Interviewer: The target is an Lrp/AsnC family transcriptional regulator from Thermoprotei: MSKLVESYILILVETGKEYEVAEEIKRIKGVEDVLITYGIYDIVVKVETESLEKLNEIVTRIRRIPGVRQTTTLVGVGV

The starting nanobody, numbered sequentially along its chain, is: QVQLVESGGGLVQAGGSLRLSCAASGSTSGIFSMGWYRQAPGKQRELVAVILIDGSTSYADSVEGRSTISSDNAKNTVYLQLSSLKPEDTAVYYCNAGTLATGPYDPDYEYWGQGTQVTVSS

Computed backbone of the complex, before any changes:
């Protein structure tokens, strides 16, 4: 059976934009969970997609949200 | 660092064809995607086509059926063949490359070329 592509996206945002950016991300198809966090990263996103094409669309869309400074995408290799 | 060098833009009559090229150099081993965006005056930059490291491709609806993106992986070069060109295709075309993070210390990066003008006359 084929498996979905599971990924985590670690996000830094402009100070004060955490909730605004998180709400935008929640609206994206394929986003499983969105956490605003304290620590090195401001937002952690869990993504499940059926392909790398869909993952690339999500990462690109997130990168374009006003207030996003940096993303780091960790693509799962499956187990 | 990744550098992108575009070529192939110019003036073409409606119904014509044009081939754009983009060569990547520098630290290219991390490139996950390469593709093309365009921006017409007064409009937002929009995706045209993208090719991923697994060879899969995606096209904007506005160019579907009239464009082909391809790659020469040995040369880190991508090509965009545009055909059946319309005046609405007039824009600056930008090459874009995205890298995949290899760990939590390596951010995703996006690189842009300087752009090449495509002008389609009626």
């Amino acid at each position: 059976m084929s498996k979905l592509v599971e990924s985590y996206i670690l996000i830094l945002v402009e100070t004060g934009k955490e909730y605004e950016v998180a709400e935008e991300i929640k609206r994206i198809k394929g986003v499983e969970d969105v956490l605003i966090t304290y620590g090195i990263y401001d937002i952690v996103v869990k993504v499940e997609t059926e392909s790398l094409e869909k993952l690339n669309e999500i990462v690109t869309r997130i990168r374009r949200i006003p207030g996003v400074r940096q993303t780091t995408t960790l693509v799962g290799v499956g187990v | 660092q990744v550098q992108l060098v575009e070529s192939g833009g110019g003036l073409v009559q409606a119904g014509g064809s044009l081939r754009l090229s983009c060569a990547a150099s520098g630290s290219t081993s991390g490139i996950f995607s390469m593709g093309w965006y365009r921006q017409a005056p007064g409009k937002q930059r929009e995706l045209v086509a993208v090719i991923l490291i697994d060879g899969s491709t995606s096209y904007a609806d506005s160019v579907e059926g009239r464009s082909t993106i391809s790659s020469d992986n040995a040369k880190n070069t991508v090509y965009l063949q545009l055909s059946s060109l319309k005046p609405e295709d007039t824009a600056v075309y930008y090459c874009n490359a995205g890298t995949l993070a290899t760990g939590p210390y390596d951010p995703d990066y996006e690189y842009w070329g300087q752009g090449t003008q495509v002008t389609v006359s009626s």

Designer: Every structure and binding outcome here is a computed prediction, and none comes from an assay.

Interviewer: The first step is P104R, in the binder's CDR3. Does it gain or lose affinity?

Designer: It is predicted to lose affinity. Neither version has a dependable pose, so no contact explains why, and the starting design remains the incumbent.

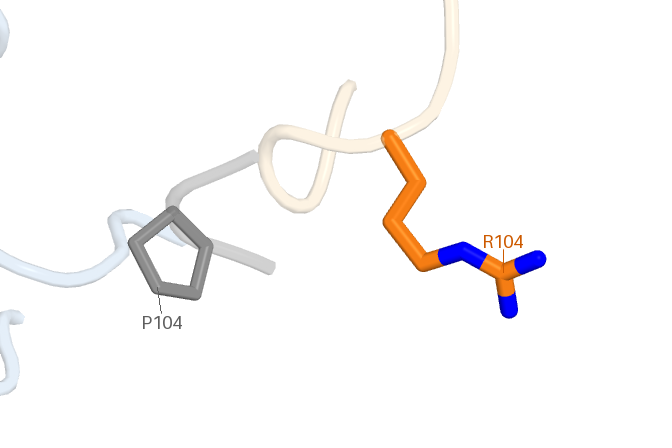
P104R, with the old binder overlaid on the new pose, the old side chain gray and the new orange; target residues, blue in these close-ups, are too distant to appear. Only one of the repeated predictions is pictured each time, with dashes for its possible hydrogen bonds; the text follows the consensus of the predictions, so the two can differ.

Interviewer: Does P107S, in the same loop, do anything to binding?

Designer: Yes, it weakens predicted binding and is dropped. Serine is more flexible than proline, but with both poses uncertain, the cause is open.

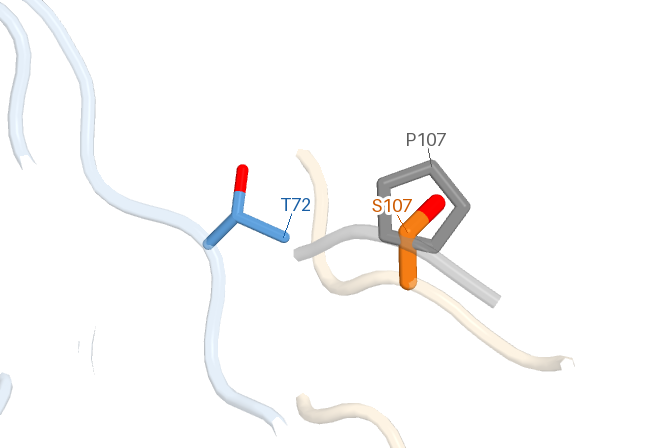
P107S near target Thr72, with the old binder overlaid on the new pose.

Interviewer: How would you categorise its neighbour, D108G?

Designer: As affinity-reducing in the predictions, so Asp108 stays. Glycine removes a charged, hydrogen-bonding side chain, though neither pose is reliable enough to identify a lost partner.

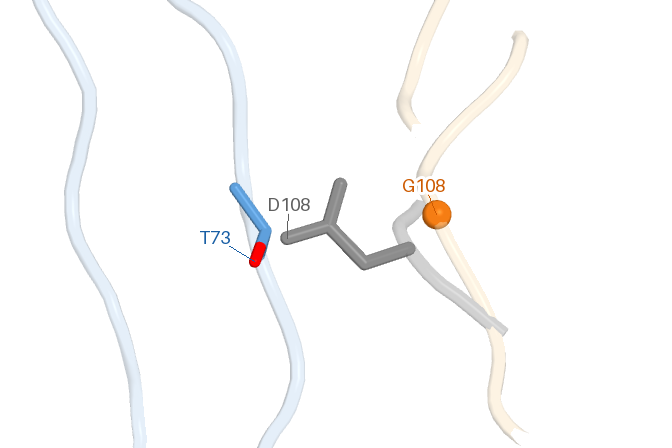
D108G near target Thr73, with the old binder overlaid on the new pose.

Interviewer: Does D54P, in CDR2, enhance binding?

Designer: No, modelled binding falls, and the change is discarded. Proline might constrain the loop awkwardly, but again there is no trustworthy pose to check.

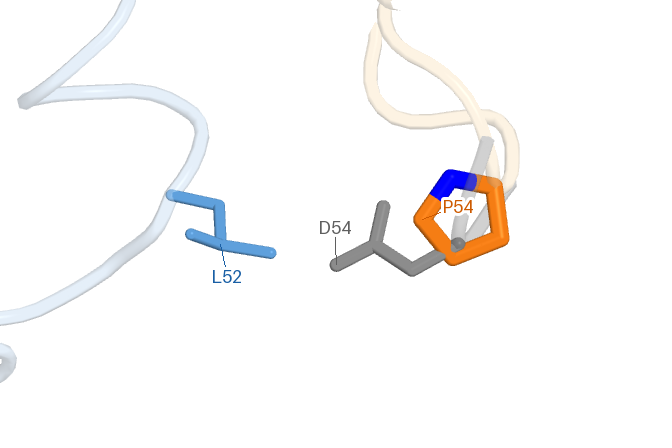
D54P near target Leu52.

Interviewer: Is G98F, in CDR3, tolerated without loss of affinity?

Designer: Yes, and predicted affinity even improves greatly. The glycine version has no settled pose, whereas Phe98 rests against Val59, Thr60 and Arg63 on a target helix. The ring probably supplies an anchor, covering the valine, the threonine's methyl group and the arginine's hydrocarbon stem. This becomes the incumbent.

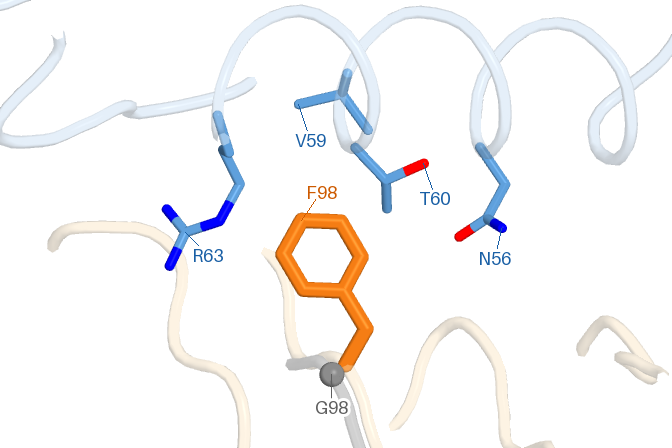
G98F beside target Asn56, Val59, Thr60 and Arg63.

Interviewer: Following L52H, in CDR2, how does the binder compare?

Designer: It is predicted to bind far worse. The binder's Leu52 lies against the target's own Leu52, Glu53 and Asn56; with histidine, the pose becomes uncertain. A rigid, polar ring seems a poor substitute for an aliphatic group here, so leucine is retained.

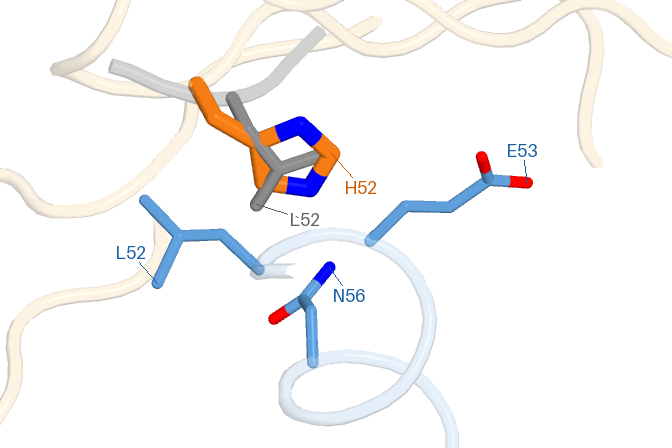
Binder change L52H beside target Leu52, Glu53 and Asn56.

Interviewer: Back in CDR3, does P107F gain or lose affinity?

Designer: It gains predicted affinity and becomes the incumbent. Proline and phenylalanine both contact Gln70, on a target strand, so there is no new partner. The broader ring may cover that surface better. Serine's earlier loss fits a preference for nonpolar bulk, though that comparison lacks a reliable pose.

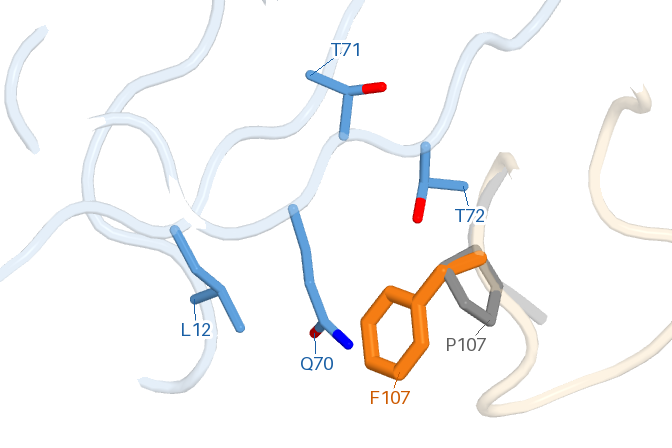
P107F beside target Leu12, Gln70, Thr71 and Thr72.

Interviewer: Do L52V in CDR2 and Y109Q in CDR3, made together, do anything to binding?

Designer: Yes, they strengthen it in the model, and both carry forward. Val52 keeps leucine's contacts with target Leu52, Glu53 and Asn56, while Gln109, like the tyrosine, only grazes target Arg63. Binder Phe32 loses its contact with target Leu55. These contacts don't explain the gain, and neither change can be credited alone.

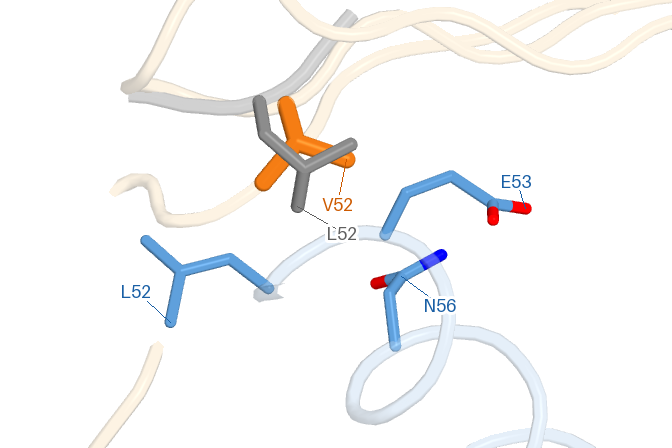
Binder change L52V beside target Leu52, Glu53 and Asn56.

Interviewer: How would you categorise F32N in CDR1 combined with T57L in CDR2?

Designer: As strongly affinity-reducing, by prediction, so both are rejected. In the incumbent, Phe32 sits against target Leu52 and Asn56, and Thr57 just brushes target Glu53. The variant has no dependable pose. Replacing a well-seated ring with a small polar amide is a plausible cause, but T57L could contribute too.

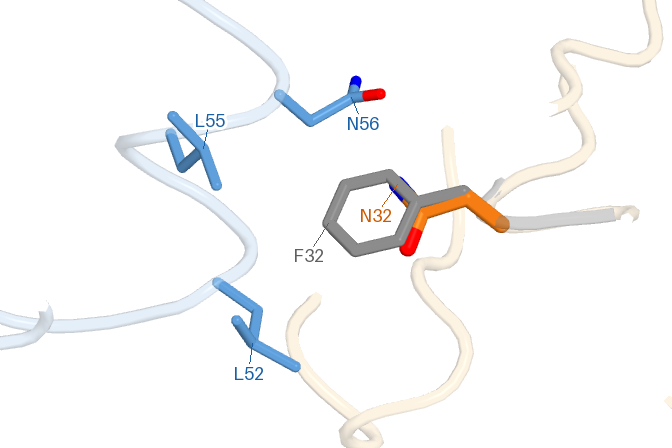
F32N near target Leu52, Leu55 and Asn56, with the variant overlaid on the earlier design's pose.

Interviewer: Does S33H, in CDR1, enhance binding?

Designer: No, it sharply reduces predicted binding, and serine stays. Histidine preserves serine's hydrogen bond to target Asn56 and adds packing there, but binder Glu110 loses its salt bridges to target Arg63 and Arg64. The larger side chain may shift the binder enough to break those distant pairings.

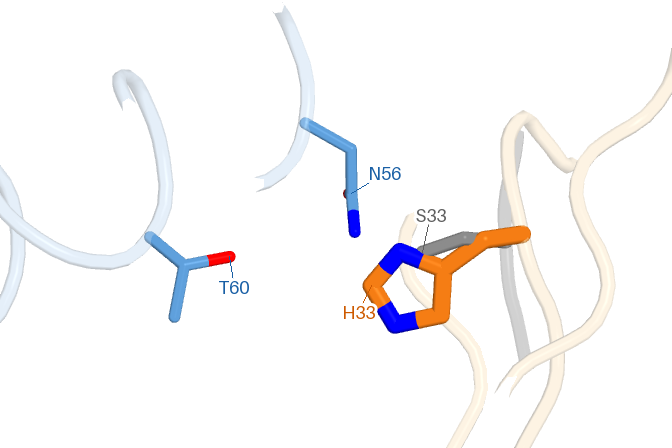
S33H beside target Asn56 and Thr60.

Interviewer: Is S33F tolerated without loss of affinity?

Designer: No, much of the predicted affinity is lost, so it is dropped. Phenylalanine leans on target Asn56 without the hydrogen bond, and other contacts rearrange. Binder Phe32 trades target Asn56 for Val75, the hydrogen bond to target Glu53 passes from binder Ser58 to Ser56, and binder Glu110 gains packing against target Arg63. As with histidine, I infer that a ring crowds this position.

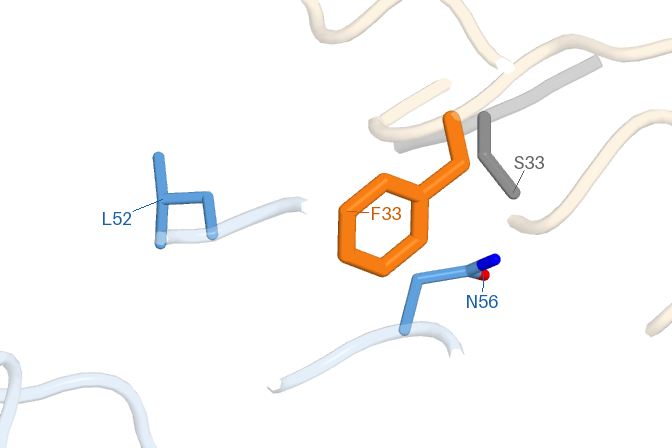
S33F beside target Leu52 and Asn56.

Interviewer: Following L100Y, in CDR3, how does the binder compare?

Designer: Its computed binding is far worse, so Leu100 remains. Leucine contacts Thr73 on the target strand, and tyrosine reaches both Thr73 and Val75. The contacts alone don't account for the loss; the stiff ring or its hydroxyl may fit poorly.

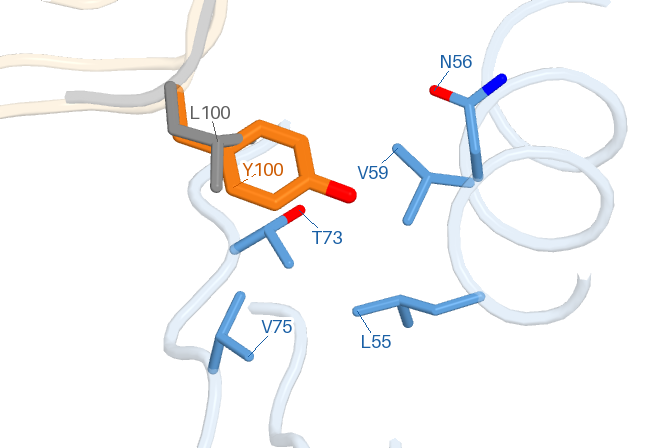
L100Y among target Leu55, Asn56, Val59, Thr73 and Val75.

Interviewer: With S33Q and F98E together, does the binder gain or lose affinity?

Designer: It loses heavily in the prediction, and neither change is kept. The incumbent has Ser33 bonded to target Asn56 and Phe98 against target Val59, Thr60 and Arg63; the variant has no convincing pose. Glutamine may crowd position 33, and glutamate puts a charge on a partly nonpolar patch. Either could be responsible.

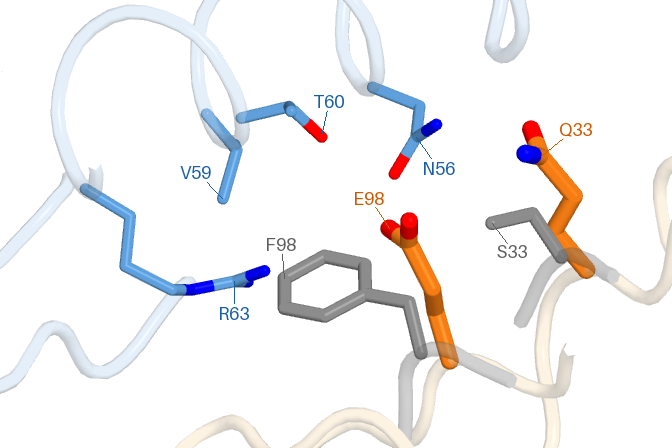
F98E and S33Q near target Asn56, Val59, Thr60 and Arg63.

Interviewer: Does D106G, in CDR3, do anything to binding?

Designer: Not really, it is predicted to be about neutral, and the incumbent stands. Both aspartate and glycine make only marginal contact with target Thr72, suggesting that this side chain contributes little.

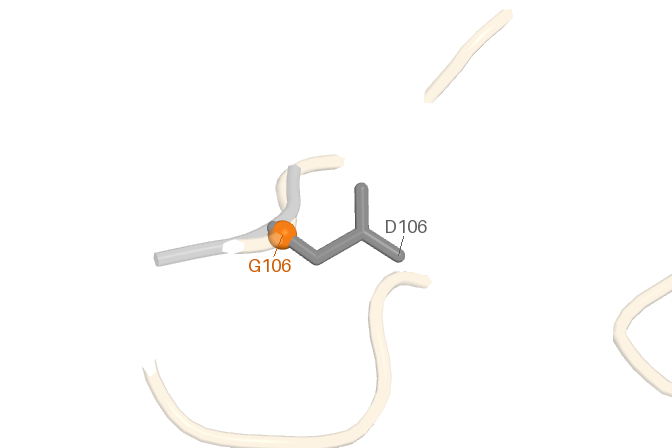
D106G, with no target residue near enough to be drawn.

Interviewer: How would you categorise S33A?

Designer: As roughly affinity-neutral in the model, so the incumbent keeps serine. Alanine gives up the hydrogen bond and scarcely reaches target Asn56. Histidine keeps that bond yet fares much worse, so small size appears to matter more here than hydrogen bonding.

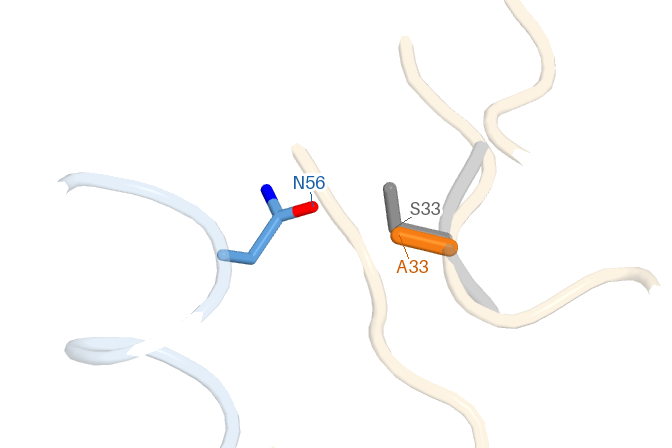
S33A beside target Asn56.

Interviewer: Do S58Y in CDR2 and F98Q in CDR3 together enhance binding?

Designer: No, predicted binding drops steeply, and both are discarded. Tyr58 still lies against target Glu53 but lacks serine's hydrogen bond to it. Gln98 forms hydrogen bonds to target Thr60 and Arg63 in place of the ring's packing on those residues and Val59. The new bonds may be poor compensation for nonpolar cover, though the two changes' effects can't be separated.

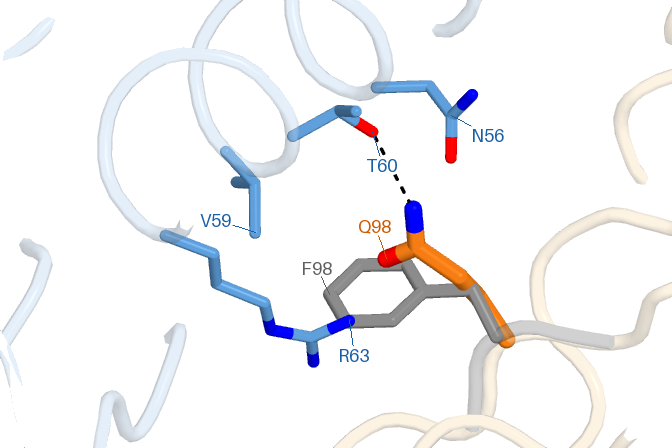
F98Q beside target Asn56, Val59, Thr60 and Arg63.

Interviewer: Is L100M tolerated without loss of affinity?

Designer: Yes, with predicted affinity about unchanged, so the incumbent stands. Methionine keeps leucine's contact with target Thr73 and adds Val75, just as tyrosine does. Their different outcomes suggest that this site accommodates a flexible aliphatic chain better than a polar aromatic ring, and that reaching Val75 is no benefit in itself.

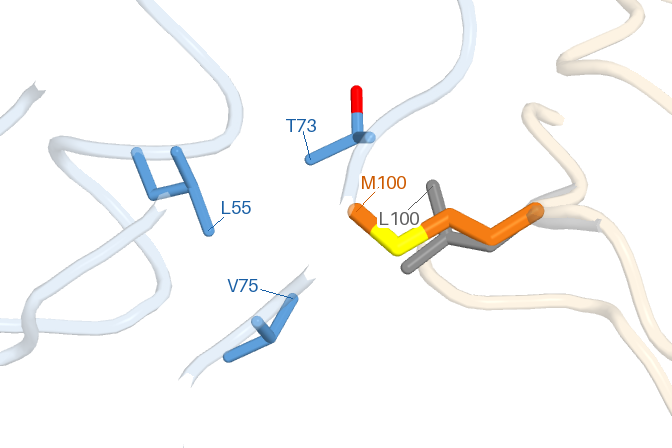
L100M beside target Leu55, Thr73 and Val75.

Interviewer: Which design is best overall?

Designer: The one carrying L52V, G98F, P107F and Y109Q. It is predicted to bind far better than the start, with a confidently modelled interface: QVQLVESGGGLVQAGGSLRLSCAASGSTSGIFSMGWYRQAPGKQRELVAVIVIDGSTSYADSVEGRSTISSDNAKNTVYLQLSSLKPEDTAVYYCNAFTLATGPYDFDQEYWGQGTQVTVSS

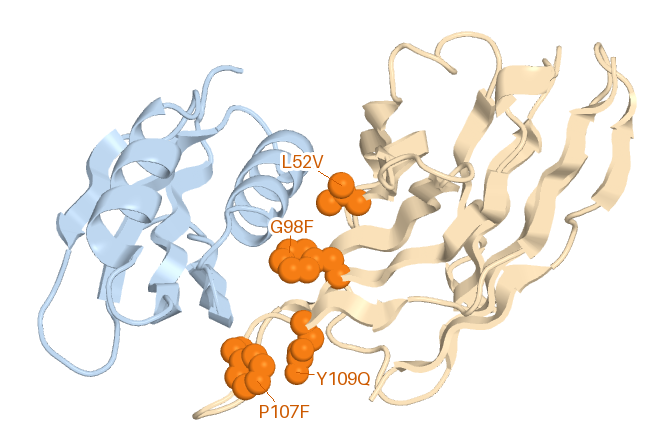
The final complex, with the target pale blue, the binder pale orange and side chains that differ from the start as orange spheres.

Interviewer: What does this target want from a binder?

Designer: The predictions favor covering its helix and the nearby strand together. On the helix, the clearest gain comes from binder Phe98 against target Val59, Thr60 and Arg63. Around target Leu52 and Asn56, they favor Phe32, an aliphatic residue at binder position 52 and a small serine or alanine at 33. Polar contacts flank this packing: binder Ser58 hydrogen-bonds to target Glu53, framework Tyr37 to target Arg64, and binder Glu110 forms salt bridges with both arginines. Those roles come from the modelled structure, without individual changes to test them.

Along the strand, the predictions favor Phe107 against target Gln70 and leucine or methionine at 100 against target Thr73. Binder Asp108 lies along target Thr71 to Thr73, hydrogen-bonding to Thr71 and Thr73, including a backbone-to-backbone bond with Thr71.

They disfavor rings at binder position 33, histidine at 52 and tyrosine at 100. Polar replacements for Phe32 or Phe98 also look risky, though these appear only in paired changes. An added contact is worth little here if the side chain disturbs the fit around it.